Substitutions in a minibinder against a mussel F-BAR domain-containing protein

The target, from Mytilus galloprovincialis: MQIFEEKMDAREKLNTAKLDEINNIKKQTETFVQSVKDSQIQDQTRFNKSYQEVVEYFKIKATNETDIYGDQINTLLESFSSKIEVFTEAEKKRESVIELMQLHLDREQKRFNFSSGQKQTCPQVWSGADLSTGLVKSRLVHRSGLEQTRR

The starting binder: MDEEYNKKALELLKELDSLMDEYQKIYRKSRGGNDPESREAAQEIQEKQFEVLEKLIEIERKA

Structure prediction before any mutation:
């Protein structure tokens, strides 16, 4: 029956479009997470490089200066040493937040794959469970429906 | 040796020290900067730290 085949074709095209959308969102999210990681590595590298260069230069300058300038420089360099640990601790904390973001995105991807697969590949399996409750025709429409964001 | 450069270097080193103190205070107050306001404040301070470090490197290169 040609009308039934057209309905099945439209459903297959809708399923393919949803899978494409999910894959695009996954790629965009993975690109974003990688960009955040790369930015953090660049910031750590930039700070460490600039800080060490400054510290090394002024250490030498303080050694060559036997006056009040040398003493003031040494006092400040000692103060920096005690404070750099907080910066390192904060950087470790940001790394942990990024790792939690990645874990969350992985869980959302698995949720999308599971939900999409059950809605699209197994109307009969879902329909089998759904039909046994007698309520679920509207749920098949609801799951494929316009609620692109599930909330 | 240019005394004006030495004076400016000490001012920049003192400014860096103060910025590190401000960063520590935000970290302690906010339990590591997890709330949005603390992250914004820490980020602002970190950008100022980079600016000061760049100025110190300029002094180094001119010396």
């Amino acid at each position: 029956m040609q009308i039934f085949e057209e309905k099945m074709d439209a459903r297959e095209k809708l399923n393919t479009a949803k899978l494409d959308e999910i894959n695009n969102i996954k790629k965009q999210t993975e690109t974003f997470v990688q960009s955040v990681k790369d930015s953090q590595i660049q910031d750590q590298t930039r700070f460490n490089k600039s800080y060490q260069e400054v510290v090394e230069y002024f250490k030498i300058k303080a050694t060559n200066e036997t006056d009040i300038y040398g003493d003031q420089i040494n006092t400040l360099l000692e103060s920096f040493s005690s404070k750099i640990e907080v910066f390192t601790e904060a950087e470790k904390k940001r790394e942990s937040v990024i790792e939690l973001m990645q874990l969350h995105l992985d869980r959302e991807q698995k949720r999308f794959n599971f939900s999409s697969g059950q809605k699209q590949t197994c109307p009969q399996v879902w329909s089998g469970a759904d039909l046994s409750t007698g309520l679920v025709k509207s749920r098949l429409v609801h799951r494929s429906g316009l609620e692109q964001t599930r909330r | 040796m240019d005394e004006e450069y030495n004076k400016k270097a000490l001012e920049l080193l003192k400014e860096l020290d103060s910025l590190m103190d401000e960063y520590q205070k935000i970290y302690r107050k906010s339990r590591g900067g997890n709330d949005p306001e603390s992250r914004e404040a820490a980020q602002e301070i970190q950008e100022k730290q980079f600016e000061v470090l760049e100025k110190l490197i300029e002094i180094e290169r001119k010396a």

The site is a largely helical face of the target, where nonpolar F47, V54, F58, L76, F80 and F87 lie among charged R46, E53, K61 and K83. The binder lays two helices against it. All structures and effects on binding here are computed, and none has been tested experimentally. Each candidate is made from the running best and compared with it. Substituted residues are the binder's, and the residues they touch are the target's.

Q: Binder E3 grazes target Y69, and I57 rests on S50, E53 and V54. Could you say whether E3->D + I57->V is favourable?

A: It is predicted to be very unfavourable, with no reliable pose. Both side chains lose a carbon, which plausibly matters more at the closely packed position 57.

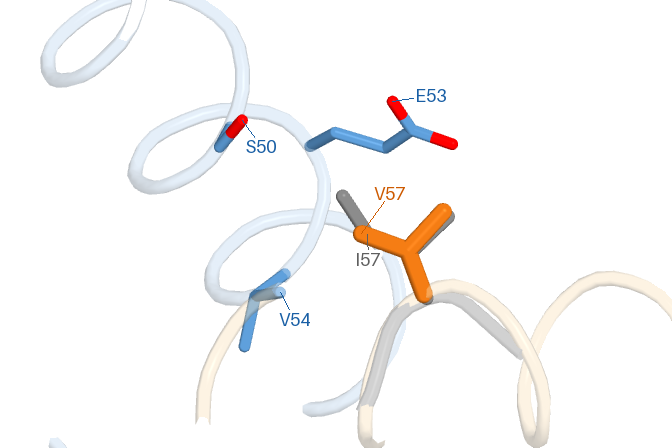
I57->V overlaid on the earlier pose by target S50, E53 and V54, with the old side chain gray, the new one orange and the target blue. Only one of the repeated predictions is pictured each time, with dashes for its possible hydrogen bonds; the discussion ignores those that don't recur across predictions.

Q: In helix 1, L13 touches target F58 and F80, and Y27 touches V86 and A90. How does L13->F + Y27->M change affinity?

A: It probably lowers it, the model says. The binder shifts: F13 reaches target Y51, V55, I73 and L77 but leaves F80, and M27 only brushes Q40. The larger ring may displace the helix.

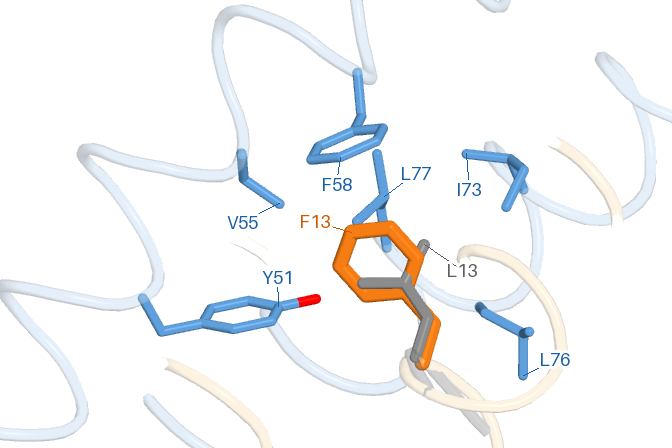
L13->F among target Y51, V55, F58, I73 and L77.

Q: P36 and R39, early in helix 2, have no lasting contacts. Does P36->M + R39->Q improve the fit?

A: Yes, predicted binding improves, making this the running best. M36 lies against target T29, F32 and M101, and Q39 against F32, R94 and V97. Methionine suits that greasy patch, and glutamine may sit more easily than arginine beside positive R94.

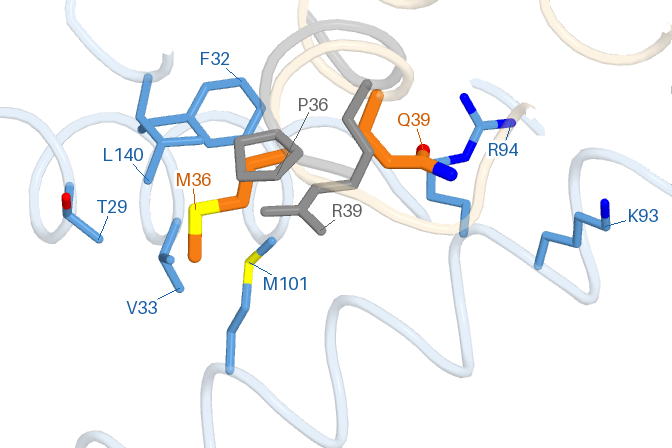
P36->M and R39->Q near target T29, F32, R94 and M101.

Q: Y23 covers target V86, F87 and A90, while E60 touches Y57 and the like-charged E53. How does Y23->F + E60->K stack up?

A: Roughly level in predicted binding, so it is not kept. F23 retains F87 and A90, suggesting the hydroxyl is dispensable. K60 forms a salt bridge with target E53, without an overall gain.

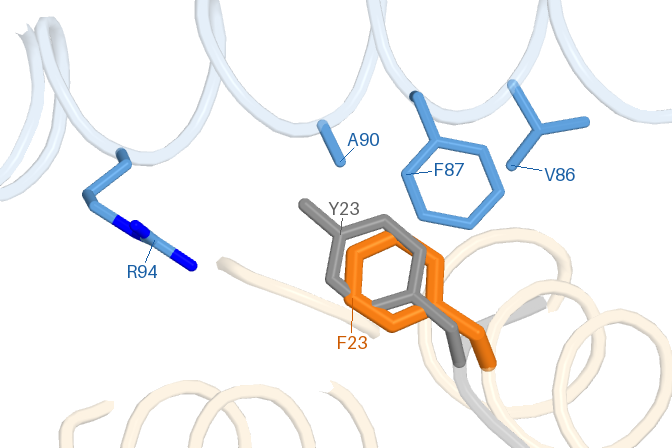
Y23->F beside target V86, F87 and A90.

Q: N6 hydrogen-bonds to target Y69, L10 touches Y69 and Q72, and M36 and Q39 lie against F32. Good or bad for binding: N6->Y + L10->F + M36->P + Q39->E?

A: Very bad, by prediction, and no dependable pose emerges. Two new rings may crowd target Y69, while proline gives up methionine's reach.

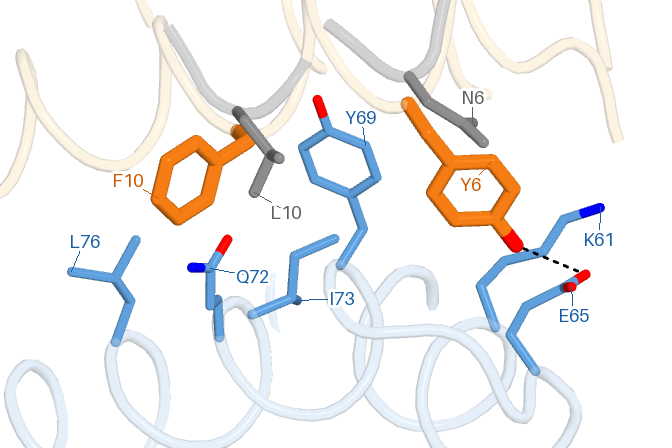
N6->Y and L10->F around target Y69, Q72 and I73.

Q: E40 touches target F32, and E60 still neighbours E53 and Y57. Is E40->R + E60->N a favourable change?

A: It is predicted to be neutral, and the running best stays. R40 keeps F32, and N60 touches target Y57 and F58. Negative, positive and uncharged residues have now all served at 60, so charge seems unimportant there.

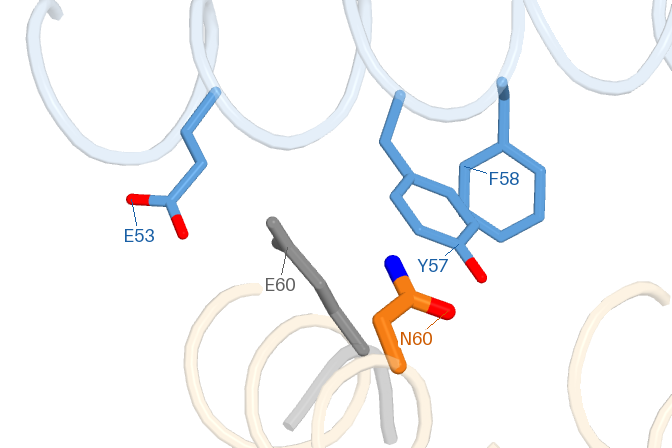
E60->N near target E53, Y57 and F58.

Q: L13 meets target F58, L76 and F80, Q24 meets V86, Q46 hydrogen-bonds to R94, and Q49 touches F47. What does L13->F + Q24->M + Q46->Y + Q49->L do to affinity?

A: Predicted affinity falls sharply. Each new side chain touches more of the target, with F13 adding V54 and L77 and Y46 reaching F47, F87 and E91, but the hydrogen bonds from binder positions 6 and 46 disappear. More contact need not mean better fit. L13->F has now featured in two setbacks, though never alone.

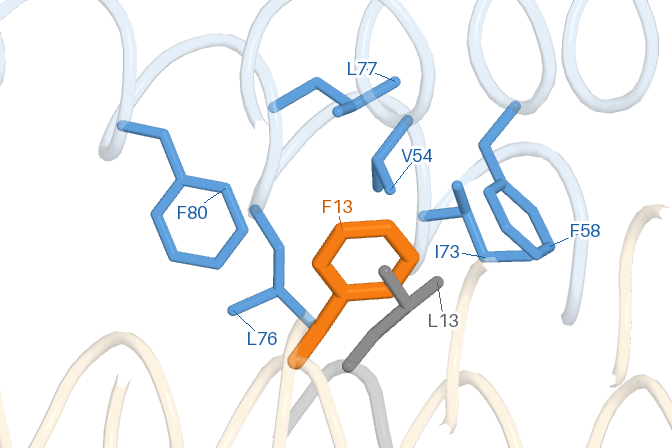
L13->F among target V54, F58, L76, L77 and F80.

Q: Y27 rests on target A90 and K93, and L56, in helix 2, on V54 and F58. Does Y27->D + L56->G improve complementarity?

A: No, modelled binding is far worse, without a credible pose. Both substitutions remove nonpolar surface, and glycine may also loosen the helix.

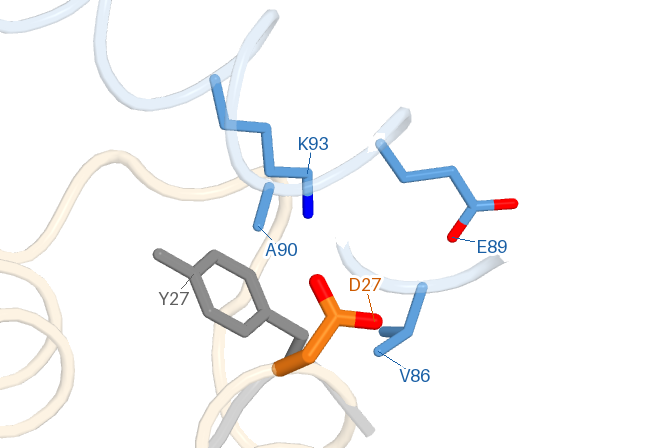
Y27->D overlaid on the earlier pose near target V86, E89, A90 and K93.

Q: N6 bonds to target Y69, and Y23 spans V86, F87 and A90. Where does N6->L + Y23->V stand against the running best?

A: Far behind in the prediction, which settles on no placement. Leucine cannot make asparagine's hydrogen bond, and valine probably cannot span what a ring does.

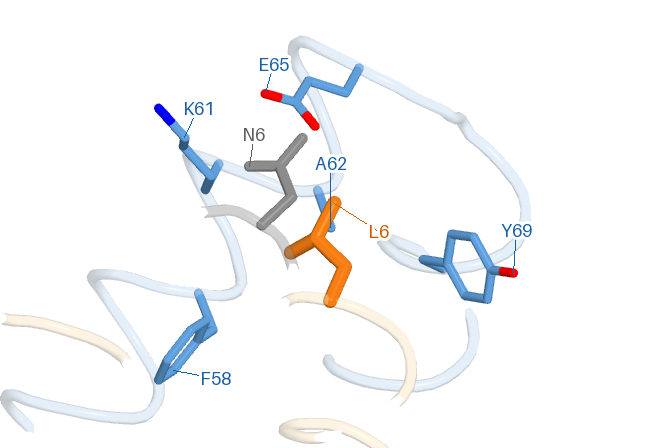
N6->L near target K61, E65 and Y69.

Q: In helix 2, E37 and E44 lack steady partners, Q43 skims target S35, V36 and S39, and I57 sits on S50, E53 and V54. Is E37->I + Q43->R + E44->D + I57->Y good or bad?

A: Very bad for predicted binding. The pose moves, R43 meets target Q40, and I37 and D44 find no partner. Binder Y57 keeps only V54, and L13 and L16 lose target F80. Position 57 may need something close to isoleucine's shape.

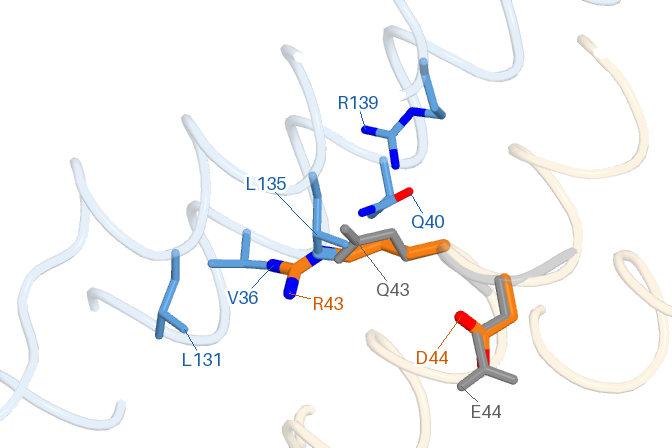
Q43->R and E44->D near target V36 and Q40.

Q: D2, at the start of helix 1, has no regular partner, and F50, in helix 2, touches target R46. Would you call D2->E + F50->I favourable?

A: Yes, it is predicted to be favourable and becomes the running best. I50 fits against target D43, R46 and F47, and binder Y23 gains a hydrogen bond to R94. E2 merely approaches the like-charged E65, so the compact isoleucine seems the likelier contributor.

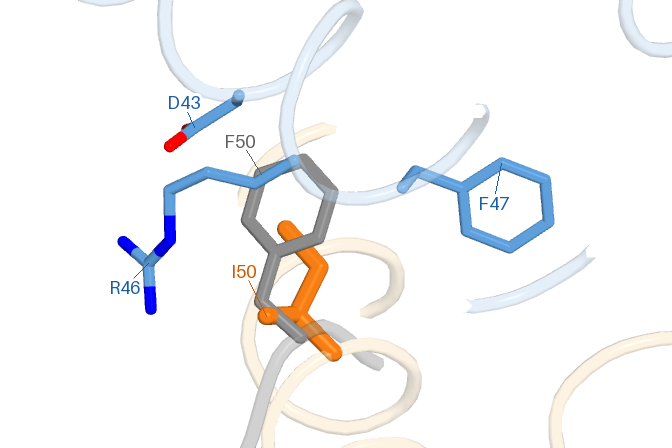
F50->I against target D43, R46 and F47.

Q: Q49 touches target F47 and F87, and I50 touches D43, R46 and F47. How does Q49->P + I50->F affect affinity?

A: It is expected to lower it greatly, and no trustworthy pose remains. Earlier designs docked with F50, so suspicion falls on proline, which breaks backbone hydrogen bonding in mid-helix.

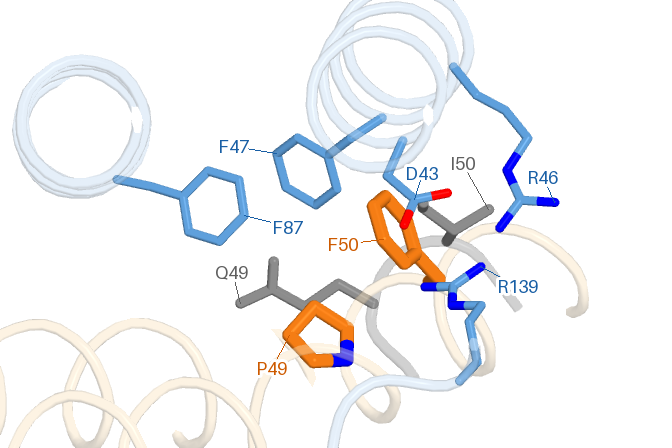
Q49->P and I50->F near target R46, F47 and F87.

Q: N6 bonds to target Y69, and Q49 lies on F47 and F87. Does N6->D + Q49->E make a better match?

A: No, predicted binding is about unchanged, and the pair is dropped. D6 trades the hydrogen bond for a salt bridge with target K61, near negative E65, while E49 keeps only F47. Gains and losses may cancel.

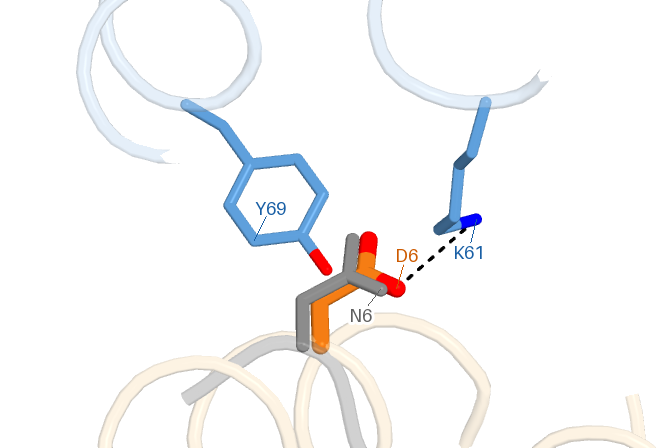
N6->D beside target K61 and Y69.

Q: N6 and Q49 sit as before, M36 touches target V36 and M101, and D17 touches L76 and F80, bonds to S79 and pairs with K83. How does N6->F + D17->S + M36->I + Q49->I compare?

A: It falls behind in predicted binding. F6 meets target K61, E65 and I73, S17 bonds to K83, I36 holds only F32, and I49 keeps both rings. The binder shifts, parting L13 from target F58 and M20 from F80. Bulk at position 6 is a possible cause.

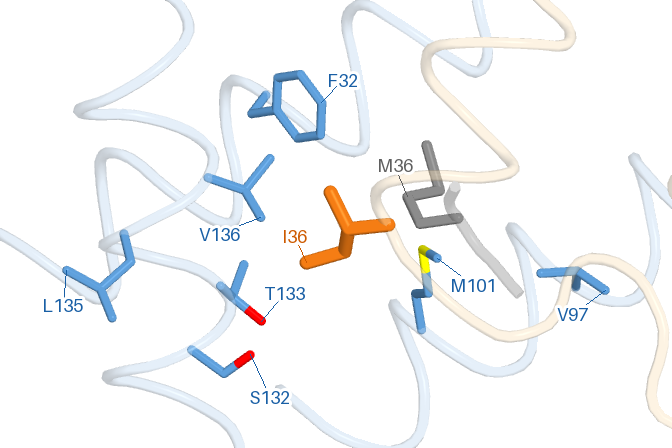
M36->I near target F32, V97 and M101.

Q: D17 pairs with target K83, M20 covers F80, K83, I84 and F87, Q24 touches K83 and V86, and E40 touches R143. Good or bad: D17->S + M20->I + Q24->I + E40->L?

A: Good, the model predicts, and this becomes the running best. S17 hydrogen-bonds to target S79 and K83, I20 holds F80, K83 and F87, I24 covers V86 and F87, and L40 meets F32. Nonpolar residues on nonpolar patches plausibly help. D17->S also appeared in a losing candidate, so its own effect is unclear.

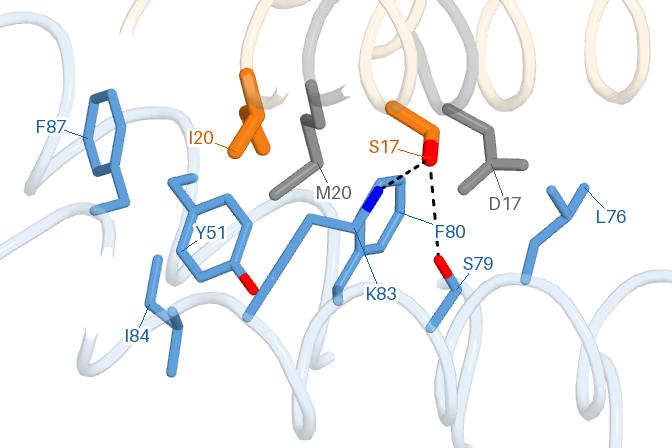
D17->S and M20->I by target S79, F80, K83 and F87.

Q: Q49 rests on target F47 and F87, and I57 on S50, E53 and V54. Is Q49->E + I57->P favourable?

A: No, it is predicted to be strongly unfavourable, with no convincing pose. E49 was tolerated earlier, which points to proline disturbing helix 2 and its packing.

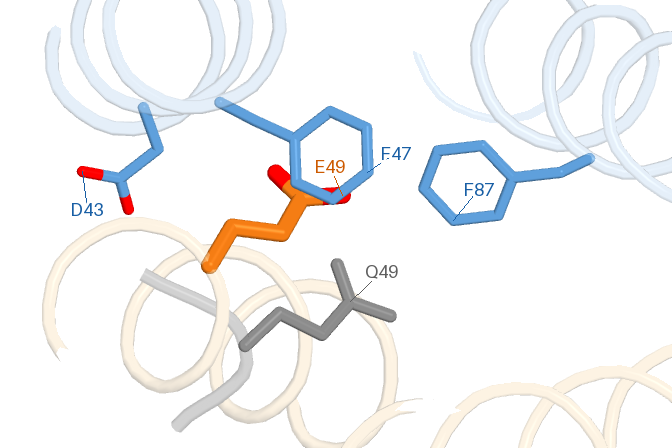
Q49->E overlaid on the earlier pose by target D43, F47 and F87.

Q: D35, in the loop, grazes target M101, and E47, in helix 2, sits near the like-charged D43. How does D35->S + E47->R change affinity?

A: Predicted affinity probably stays about the same, so neither is kept. S35 still grazes M101, while R47 bonds to target S39 and forms a salt bridge with D43. The contacts do not explain why this brings no gain.

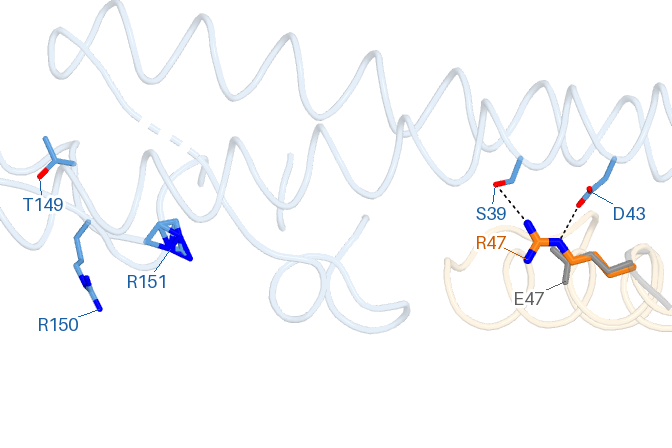
E47->R beside target S39 and D43.

The best design overall carries D2->E + D17->S + M20->I + Q24->I + P36->M + R39->Q + E40->L + F50->I. It has a confidently modelled interface and is predicted to bind far better than the start.

Its sequence: MEEEYNKKALELLKELSSLIDEYIKIYRKSRGGNDMESQLAAQEIQEKQIEVLEKLIEIERKA

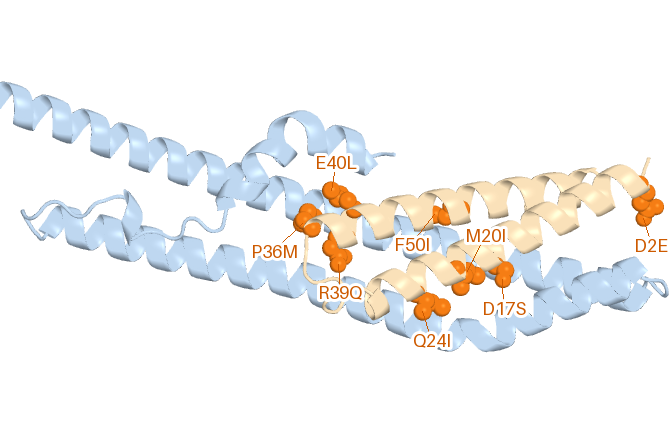
The final complex, with the target pale blue, the binder pale orange and the changed side chains as orange spheres.

What does this target want? The predictions favour two intact helices with medium-sized nonpolar side chains along its face: binder L13, I20 and I24 over target F58, F80, V86 and F87, and I50, L53, L56 and I57 over F47, V54 and F58. They favour extending that contact to the patch around target F32 and M101 with M36, Q39 and L40, and keeping rings at binder positions 23 and 27, near target A90. Small polar residues suit position 6, by target Y69, and position 17, by S79 and K83.

Because substitutions came in groups, individual credit remains an inference. Still, the predictions argue against bulk at binder positions 6 and 13, replacing I57, and proline or glycine within helix 2. New salt bridges at the edges, from positions 47 or 60, bring no predicted advantage.